Designing a minibinder against a Proteus mirabilis DUF3883 protein

The binder covers a surface of beta strands and adjoining loops on the DUF3883 domain-containing protein of Proteus mirabilis, where aliphatic side chains and tyrosines mix with polar groups. All structures here are computed rather than measured, as is the effect of each sequence change.

Target sequence: MDTSSNSPYDLECHKNNTFRRVEVKGTTTEGDAVYVTRNEVLSAHSAECETDLYIVNNIDIFLQKDGNYYANGGLVNIIKNWKPEEKCLEATVYRYHLSKR

Starting binder, 93 residues: GEKEIFKRNGYTIYQRDDGKKVVRPTSPRAEREFIYSLRREALKEAREKGKSDEDAMKILIEQAKKNFGEEIIITKKQLIGALAYSKAEAALQ

The two are predicted to dock like this:
Amino acid sequence: MDTSSNSPYDLECHKNNTFRRVEVKGTTTEGDAVYVTRNEVLSAHSAECETDLYIVNNIDIFLQKDGNYYANGGLVNIIKNWKPEEKCLEATVYRYHLSKR
Amino acid sequence: GEKEIFKRNGYTIYQRDDGKKVVRPTSPRAEREFIYSLRREALKEAREKGKSDEDAMKILIEQAKKNFGEEIIITKKQLIGALAYSKAEAALQ
């Protein structure tokens, strides 16, 4: 159950009296890349709590006649003790501080 | 436009001019908590009825309609998140 104020609905695993964070990323793609936030990267490097990254890829999405989406499928891939390396990261969104011009 | 019809800590429900209702969580964290609660209710109902977790997504739509009305919209992003969490929880045991 998610108890962290910074947790993005990620699961927390209580196994053998050990507290771990689980970051979950779902995608309809094959999962070659996932989007993560700066806070998620910082949290994954935290010495206080280890983070596992769960990627659920190949989720199928379809629109039914009733106008609702339905989802099925999904393959689970796990990176235990995820420590995102800078070489694997590419910035996609920047905050531009107008006051620093 | 949209008119606010319901407000809770973490999200607001708006009614659109076409009568549909949209949940607008106040943050990414609030959105994930909203999805988690819906998924938990759907999974509980699916287990009680002996249905698979895959069928739980159909139940999620039905549960959202029970909780928020027949005009509720669950977005594609919300549904992908709900399924991903369900698969991750199953793998965790």

The binder's third helix lies across the strands, from target Ile61 and Tyr69 to Leu11 and Tyr54. Its second helix meets target Asn68, Tyr70 and Asn72, and its first reaches the loop at target Pro8 and Tyr9. Each variant is made from, and compared with, the best design so far, called the reference.

Variant 1. Glu33Ala/Tyr36Pro/Arg47Ala/Lys58Leu appears to impair predicted binding severely. In the reference, binder Lys58 rests on target Tyr70, Tyr36 grazes target Met1, and the other two make no lasting contact. The variant cannot be placed reliably on the target. Proline may disrupt the first helix, but its effect is not isolated.

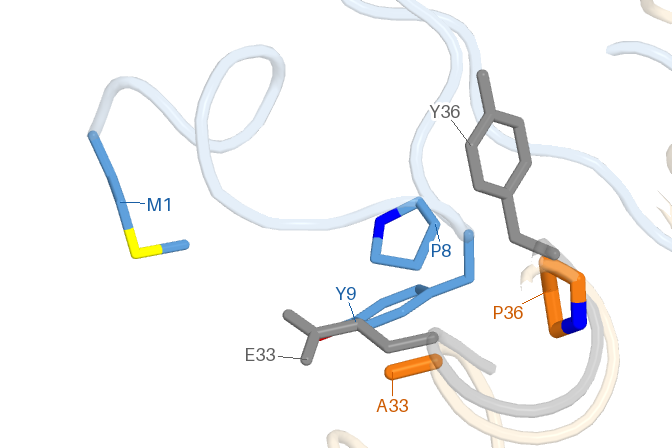
Glu33Ala/Tyr36Pro near target Met1, Pro8 and Tyr9, with old side chains gray, new ones orange and target residues blue. In every panel, a dashed line is a polar contact in that particular model; the text goes by what most predictions agree on, which may be fewer bonds.

Variant 2. With Glu33Val/Ile35Ala/Lys76Phe/Lys87Arg in place, predicted binding is far weaker, and no clear binding mode emerges. The original binder Lys76 lies against target Ile61 and Tyr69, and Lys87 against target Val56. Lysine's flexible hydrocarbon stem can pack on such surfaces, and bulkier replacements may fit less well.

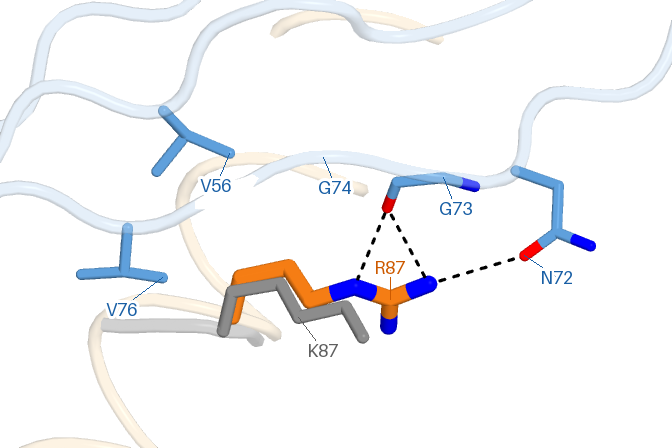
Lys87Arg beside target Val56, Asn72 and Val76.

Variant 3. When Glu33Leu/Lys87Ala is introduced, the modelled complex is much weaker and its geometry uncertain. Alanine removes most of the stem that covers target Val56. Binder Glu33 has no stable target partner, yet it changes in all three variants so far, so it may matter indirectly.

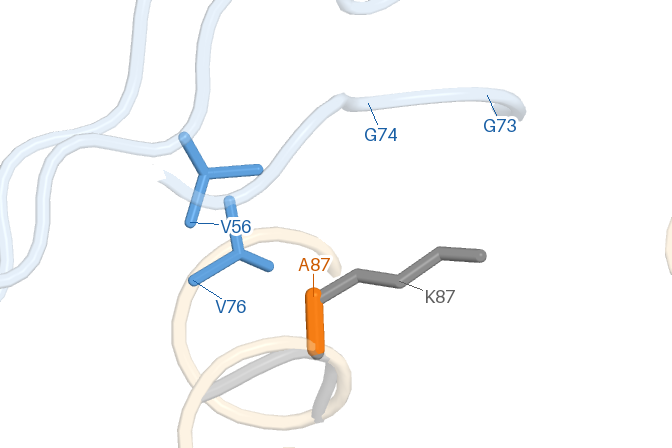
Lys87Ala beside target Val56 and Val76.

Variant 4. The predicted consequence of Glu31Lys/Arg32Gly is a large loss of binding, with no dependable placement. In the reference, binder Glu31 only brushes target Tyr9, whereas Arg32 lies on target Pro8 and Tyr9 and hydrogen-bonds to the Pro8 backbone. Glycine gives up that side chain and may also loosen the helix.

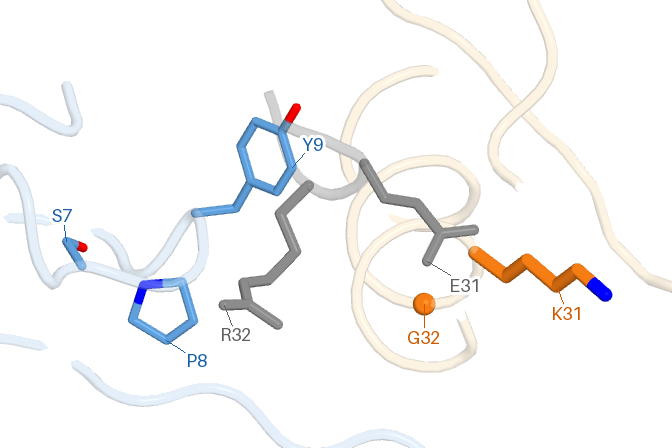
Glu31Lys/Arg32Gly overlaid on the reference pose, near target Pro8 and Tyr9.

Variant 5. Predicted binding after Arg32Lys/Leu79His is essentially unchanged, so the starting design remains the reference. Binder Lys32 trades the backbone hydrogen bond for salt bridges to target Glu23 and Glu40. Binder His79 hydrogen-bonds to the backbone of target Tyr69 but loses leucine's contact with Tyr70. A gain and a loss may be cancelling.

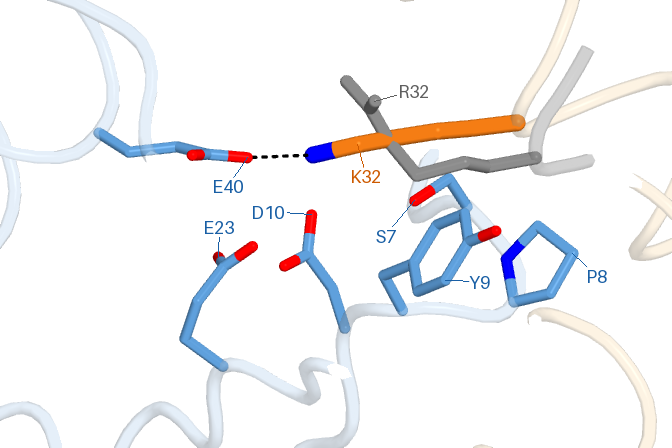
Arg32Lys among target Tyr9, Glu23 and Glu40.

Variant 6. When you put Glu31Met/Ala88Ile into the binder, predicted affinity falls sharply, and the new contacts cannot be trusted. Binder Ala88 sits against target Val24 and Tyr54, where a branched isoleucine may not fit. The more peripheral substitution at position 31 could also contribute.

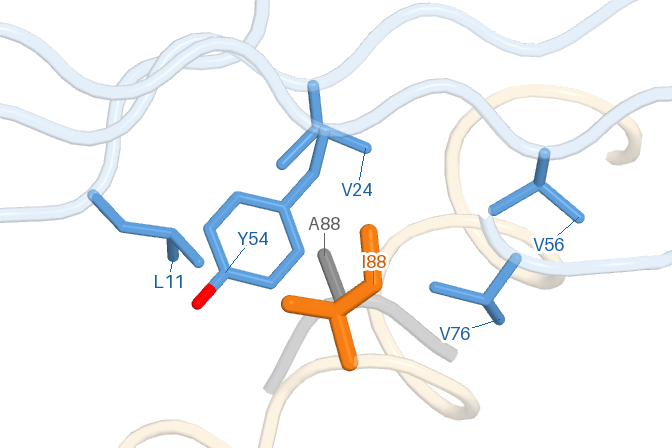
Ala88Ile facing target Val24 and Tyr54.

Variant 7. Glu33Arg/Ile80Ser/Tyr85Thr/Ala88Gly appears to weaken computed binding greatly, leaving no well-defined complex. Binder Ile80 normally covers target Gly26, Thr28, Ile59 and Ile61, while Tyr85 skims target Asp10, Leu11 and Val24. Shrinking both, along with Ala88, probably strips hydrophobic surface from the third helix.

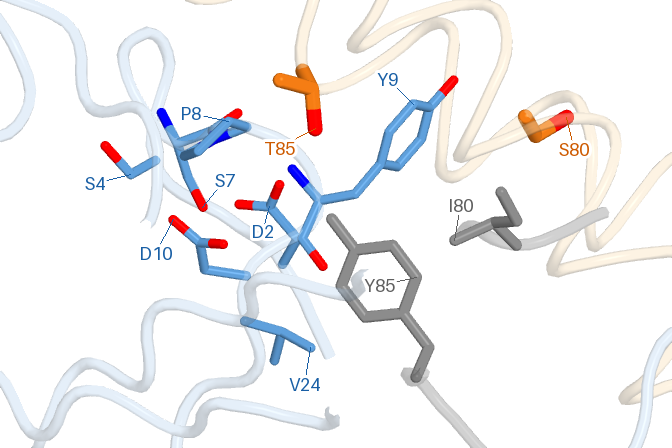
Ile80Ser/Tyr85Thr overlaid on the reference pose, with target Tyr9, Asp10 and Val24.

Variant 8. With Arg32Lys/Leu79Met in place, predicted binding is stronger, and this becomes the reference. Binder Lys32 again pairs with target Glu23 and Glu40, while Met79 keeps leucine's contacts with target Tyr69 and Tyr70 and adds target Ile61. Binder Ile61 and Ile73 also gain packing. Only position 79 differs from variant 5, so methionine is favored over histidine, plausibly because its flexible, nonpolar chain fills this patch better.

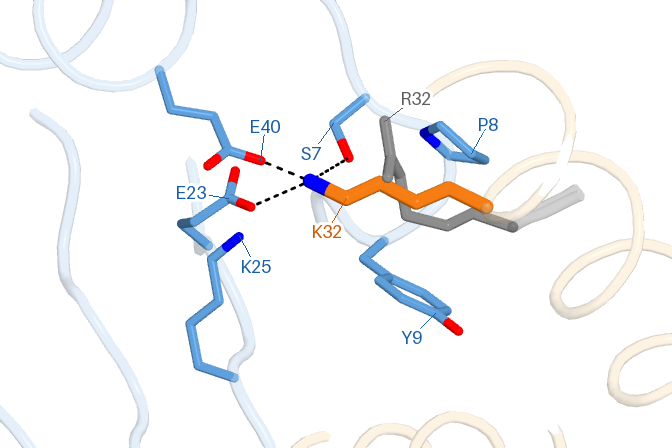
Arg32Lys among target Glu23, Lys25 and Glu40.

Variant 9. When Lys20Gln/Glu33Ile/Leu83Ile/Glu89Leu is introduced, the predicted complex is weaker. Binder Ile83 retains target Ile59 and Ala71 but loses Asn72, perhaps because it branches closer to the backbone than leucine. The other three positions have little or no target contact before or after, though indirect effects remain possible.

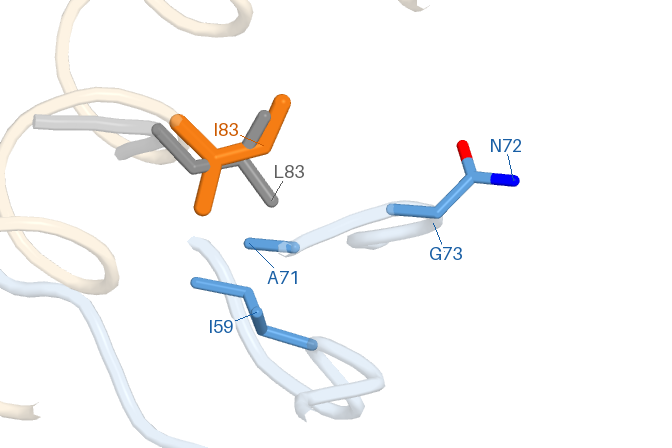
Leu83Ile beside target Ile59, Ala71 and Asn72.

Variant 10. Arg39Gln/Leu83Met brings a gain in predicted binding, and both substitutions carry forward. Binder Met83 touches target Ile59, Ala71 and Asn72, as leucine does, and position 39 stays out of contact. Elsewhere, binder Tyr36 settles against target Leu11 and binder Glu54 against target Asn72. This suggests a subtle reseating, which neither substitution can claim alone.

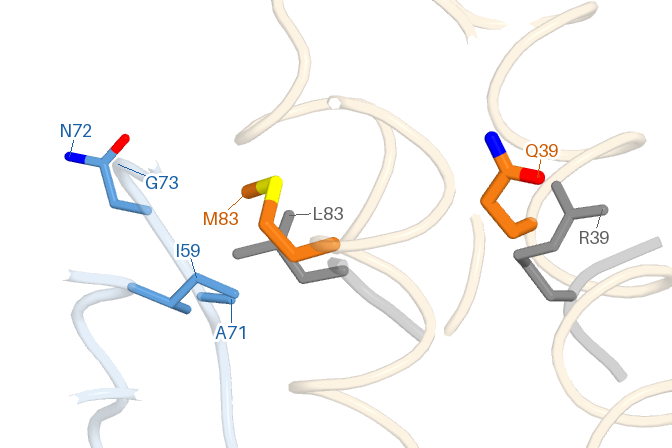
Arg39Gln/Leu83Met, with target Ile59, Ala71 and Asn72.

Variant 11. Computed binding after Lys58Arg/Lys76Arg is about the same, and the reference stands. Binder Arg58 still lies on target Tyr70, and Arg76 on target Ile61 and Tyr69. Either long, basic side chain seems able to supply this packing.

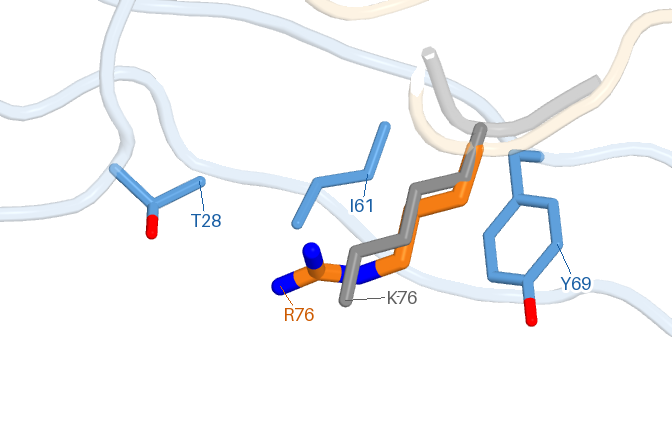
Lys76Arg beside target Thr28, Ile61 and Tyr69.

Variant 12. When you put Tyr36Arg/Met79Leu/Ile80Val/Glu89Arg into the binder, expected affinity drops steeply. Binder Arg36 loses target Leu11, Leu79 loses target Ile61 and Ala71, and Val80 exchanges target Thr28 for Ile59. Position 89 remains marginal. The backbone hydrogen bond from binder Ile74 to target Asn68 also disappears, so several losses probably add up.

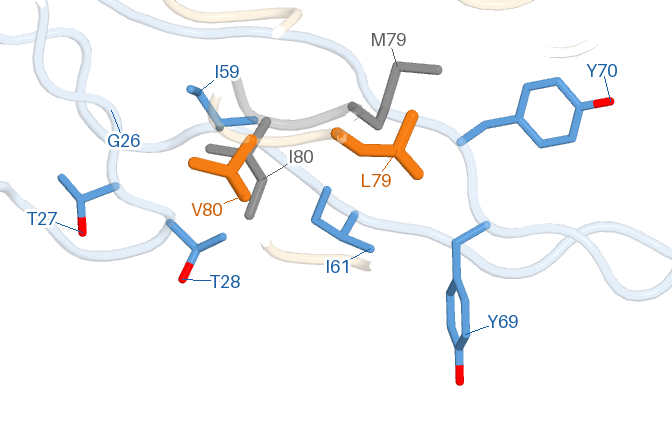
Met79Leu/Ile80Val near target Thr28, Ile61, Tyr69 and Tyr70.

Variant 13. Arg29Asn/Tyr36Lys/Leu43Ala/Asp55Glu appears to improve predicted binding and becomes the reference. Binder Lys36 replaces tyrosine's packing against target Leu11 with hydrogen bonds to the backbone of target Tyr9 and Asp10. Loop carbonyls suit lysine's ammonium group, making this a likely but unisolated explanation, since the other three positions scarcely meet the target. The gain comes despite binder Lys32 approaching the similarly charged target Lys25.

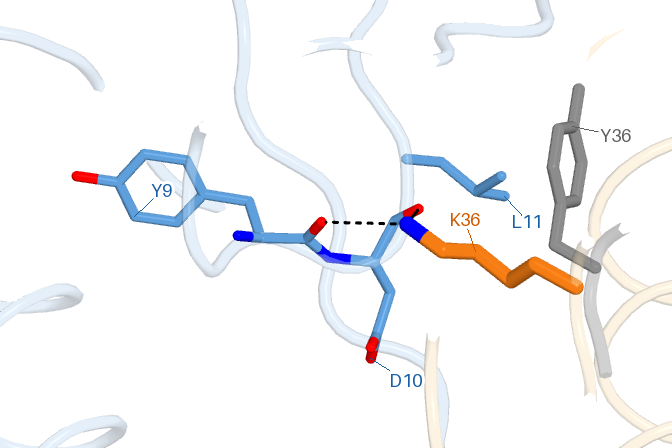
Tyr36Lys beside target Tyr9, Asp10 and Leu11.

Variant 14. With Arg40Asp/Glu54Ile/Ile80Thr/Ala88Asn in place, modelled binding is far weaker, with no credible docking arrangement. Binder positions 80 and 88 turn polar where they face target Ile61 and Val24 respectively, which is probably costly. Isoleucine also cannot reproduce the side-chain hydrogen bond from binder Glu54 to the backbone of target Gly73. The original binder Arg40 only grazes target Thr3 and Ser4.

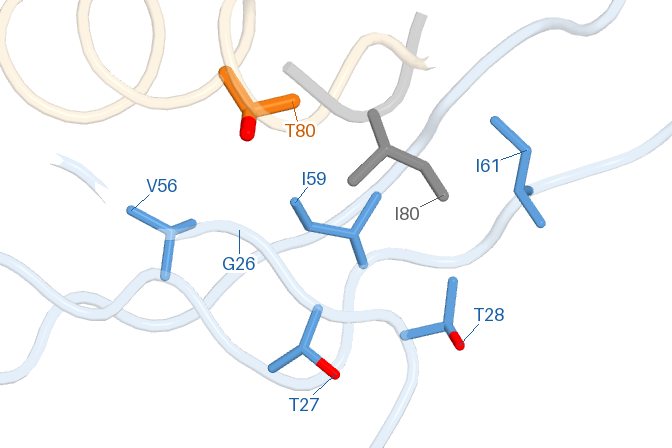
Ile80Thr overlaid on the reference pose, near target Gly26, Thr28 and Ile61.

Variant 15. When Asn29Asp/Ile74Leu is introduced, the predicted complex is about as tight, and the reference is kept. Binder position 29 stays peripheral. Binder residues 72 and 74 lose their backbone hydrogen bonds to target Asn68, Lys65 its salt bridge to target Asp66, and Met79 its contact with target Ile61. The contacts do not explain why this costs so little.

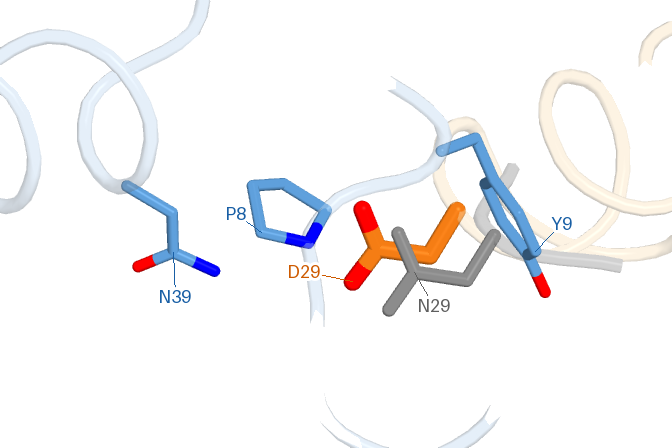
Asn29Asp near target Pro8, Tyr9 and Asn39.

Variant 16. For Lys36Arg/Ala84Gln/Tyr85Arg/Ala88Val, the computed result is a large loss of binding. Binder Arg36 loses lysine's backbone hydrogen bonds, Arg85 loses tyrosine's hydrogen bond to target Asp10 and packing against Val24, and Lys32 parts from target Asp10 and Glu23. Binder Val88 keeps alanine's partners, and Gln84 adds hydrogen bonds to target Ser7 and Gly26, but these apparently cannot offset the disrupted polar network.

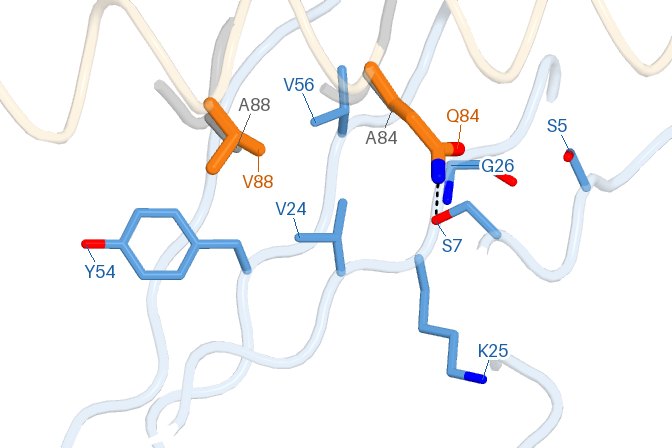
Ala84Gln/Ala88Val facing target Ser7, Val24, Gly26, Tyr54 and Val56.

The best design is variant 13, predicted to bind far better than the start. It carries Arg29Asn/Arg32Lys/Tyr36Lys/Arg39Gln/Leu43Ala/Asp55Glu/Leu79Met/Leu83Met.

Final sequence: GEKEIFKRNGYTIYQRDDGKKVVRPTSPNAEKEFIKSLQREAAKEAREKGKSDEEAMKILIEQAKKNFGEEIIITKKQMIGAMAYSKAEAALQ

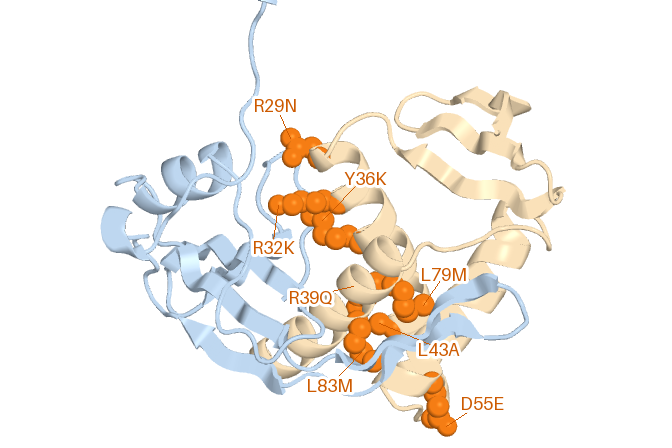
The final complex, with the target pale blue, the binder pale orange and side chains that differ from the start as orange spheres.

Against this target, the predictions favor a helix with a largely nonpolar face laid across the strands. Methionines at binder positions 79 and 83 cover the patch formed by target Ile59, Ile61 and Tyr69 to Ala71. Binder Ile80, small alanines at 84 and 88, Tyr85, the stem of Lys87 and Leu92 complete the face. Lysine or arginine serves at binder positions 58 and 76.

At the polar edge, the predictions favor lysine at binder position 32, for target Asp10, Glu23 and Glu40, and at 36, for the backbone of target Tyr9 and Asp10. They disfavor variants with a smaller or polar residue at binder position 80, proline or arginine at 36, glycine at 32, or a replacement for Ala88 or Glu33. Those substitutions all come with others, so each caution is an inference.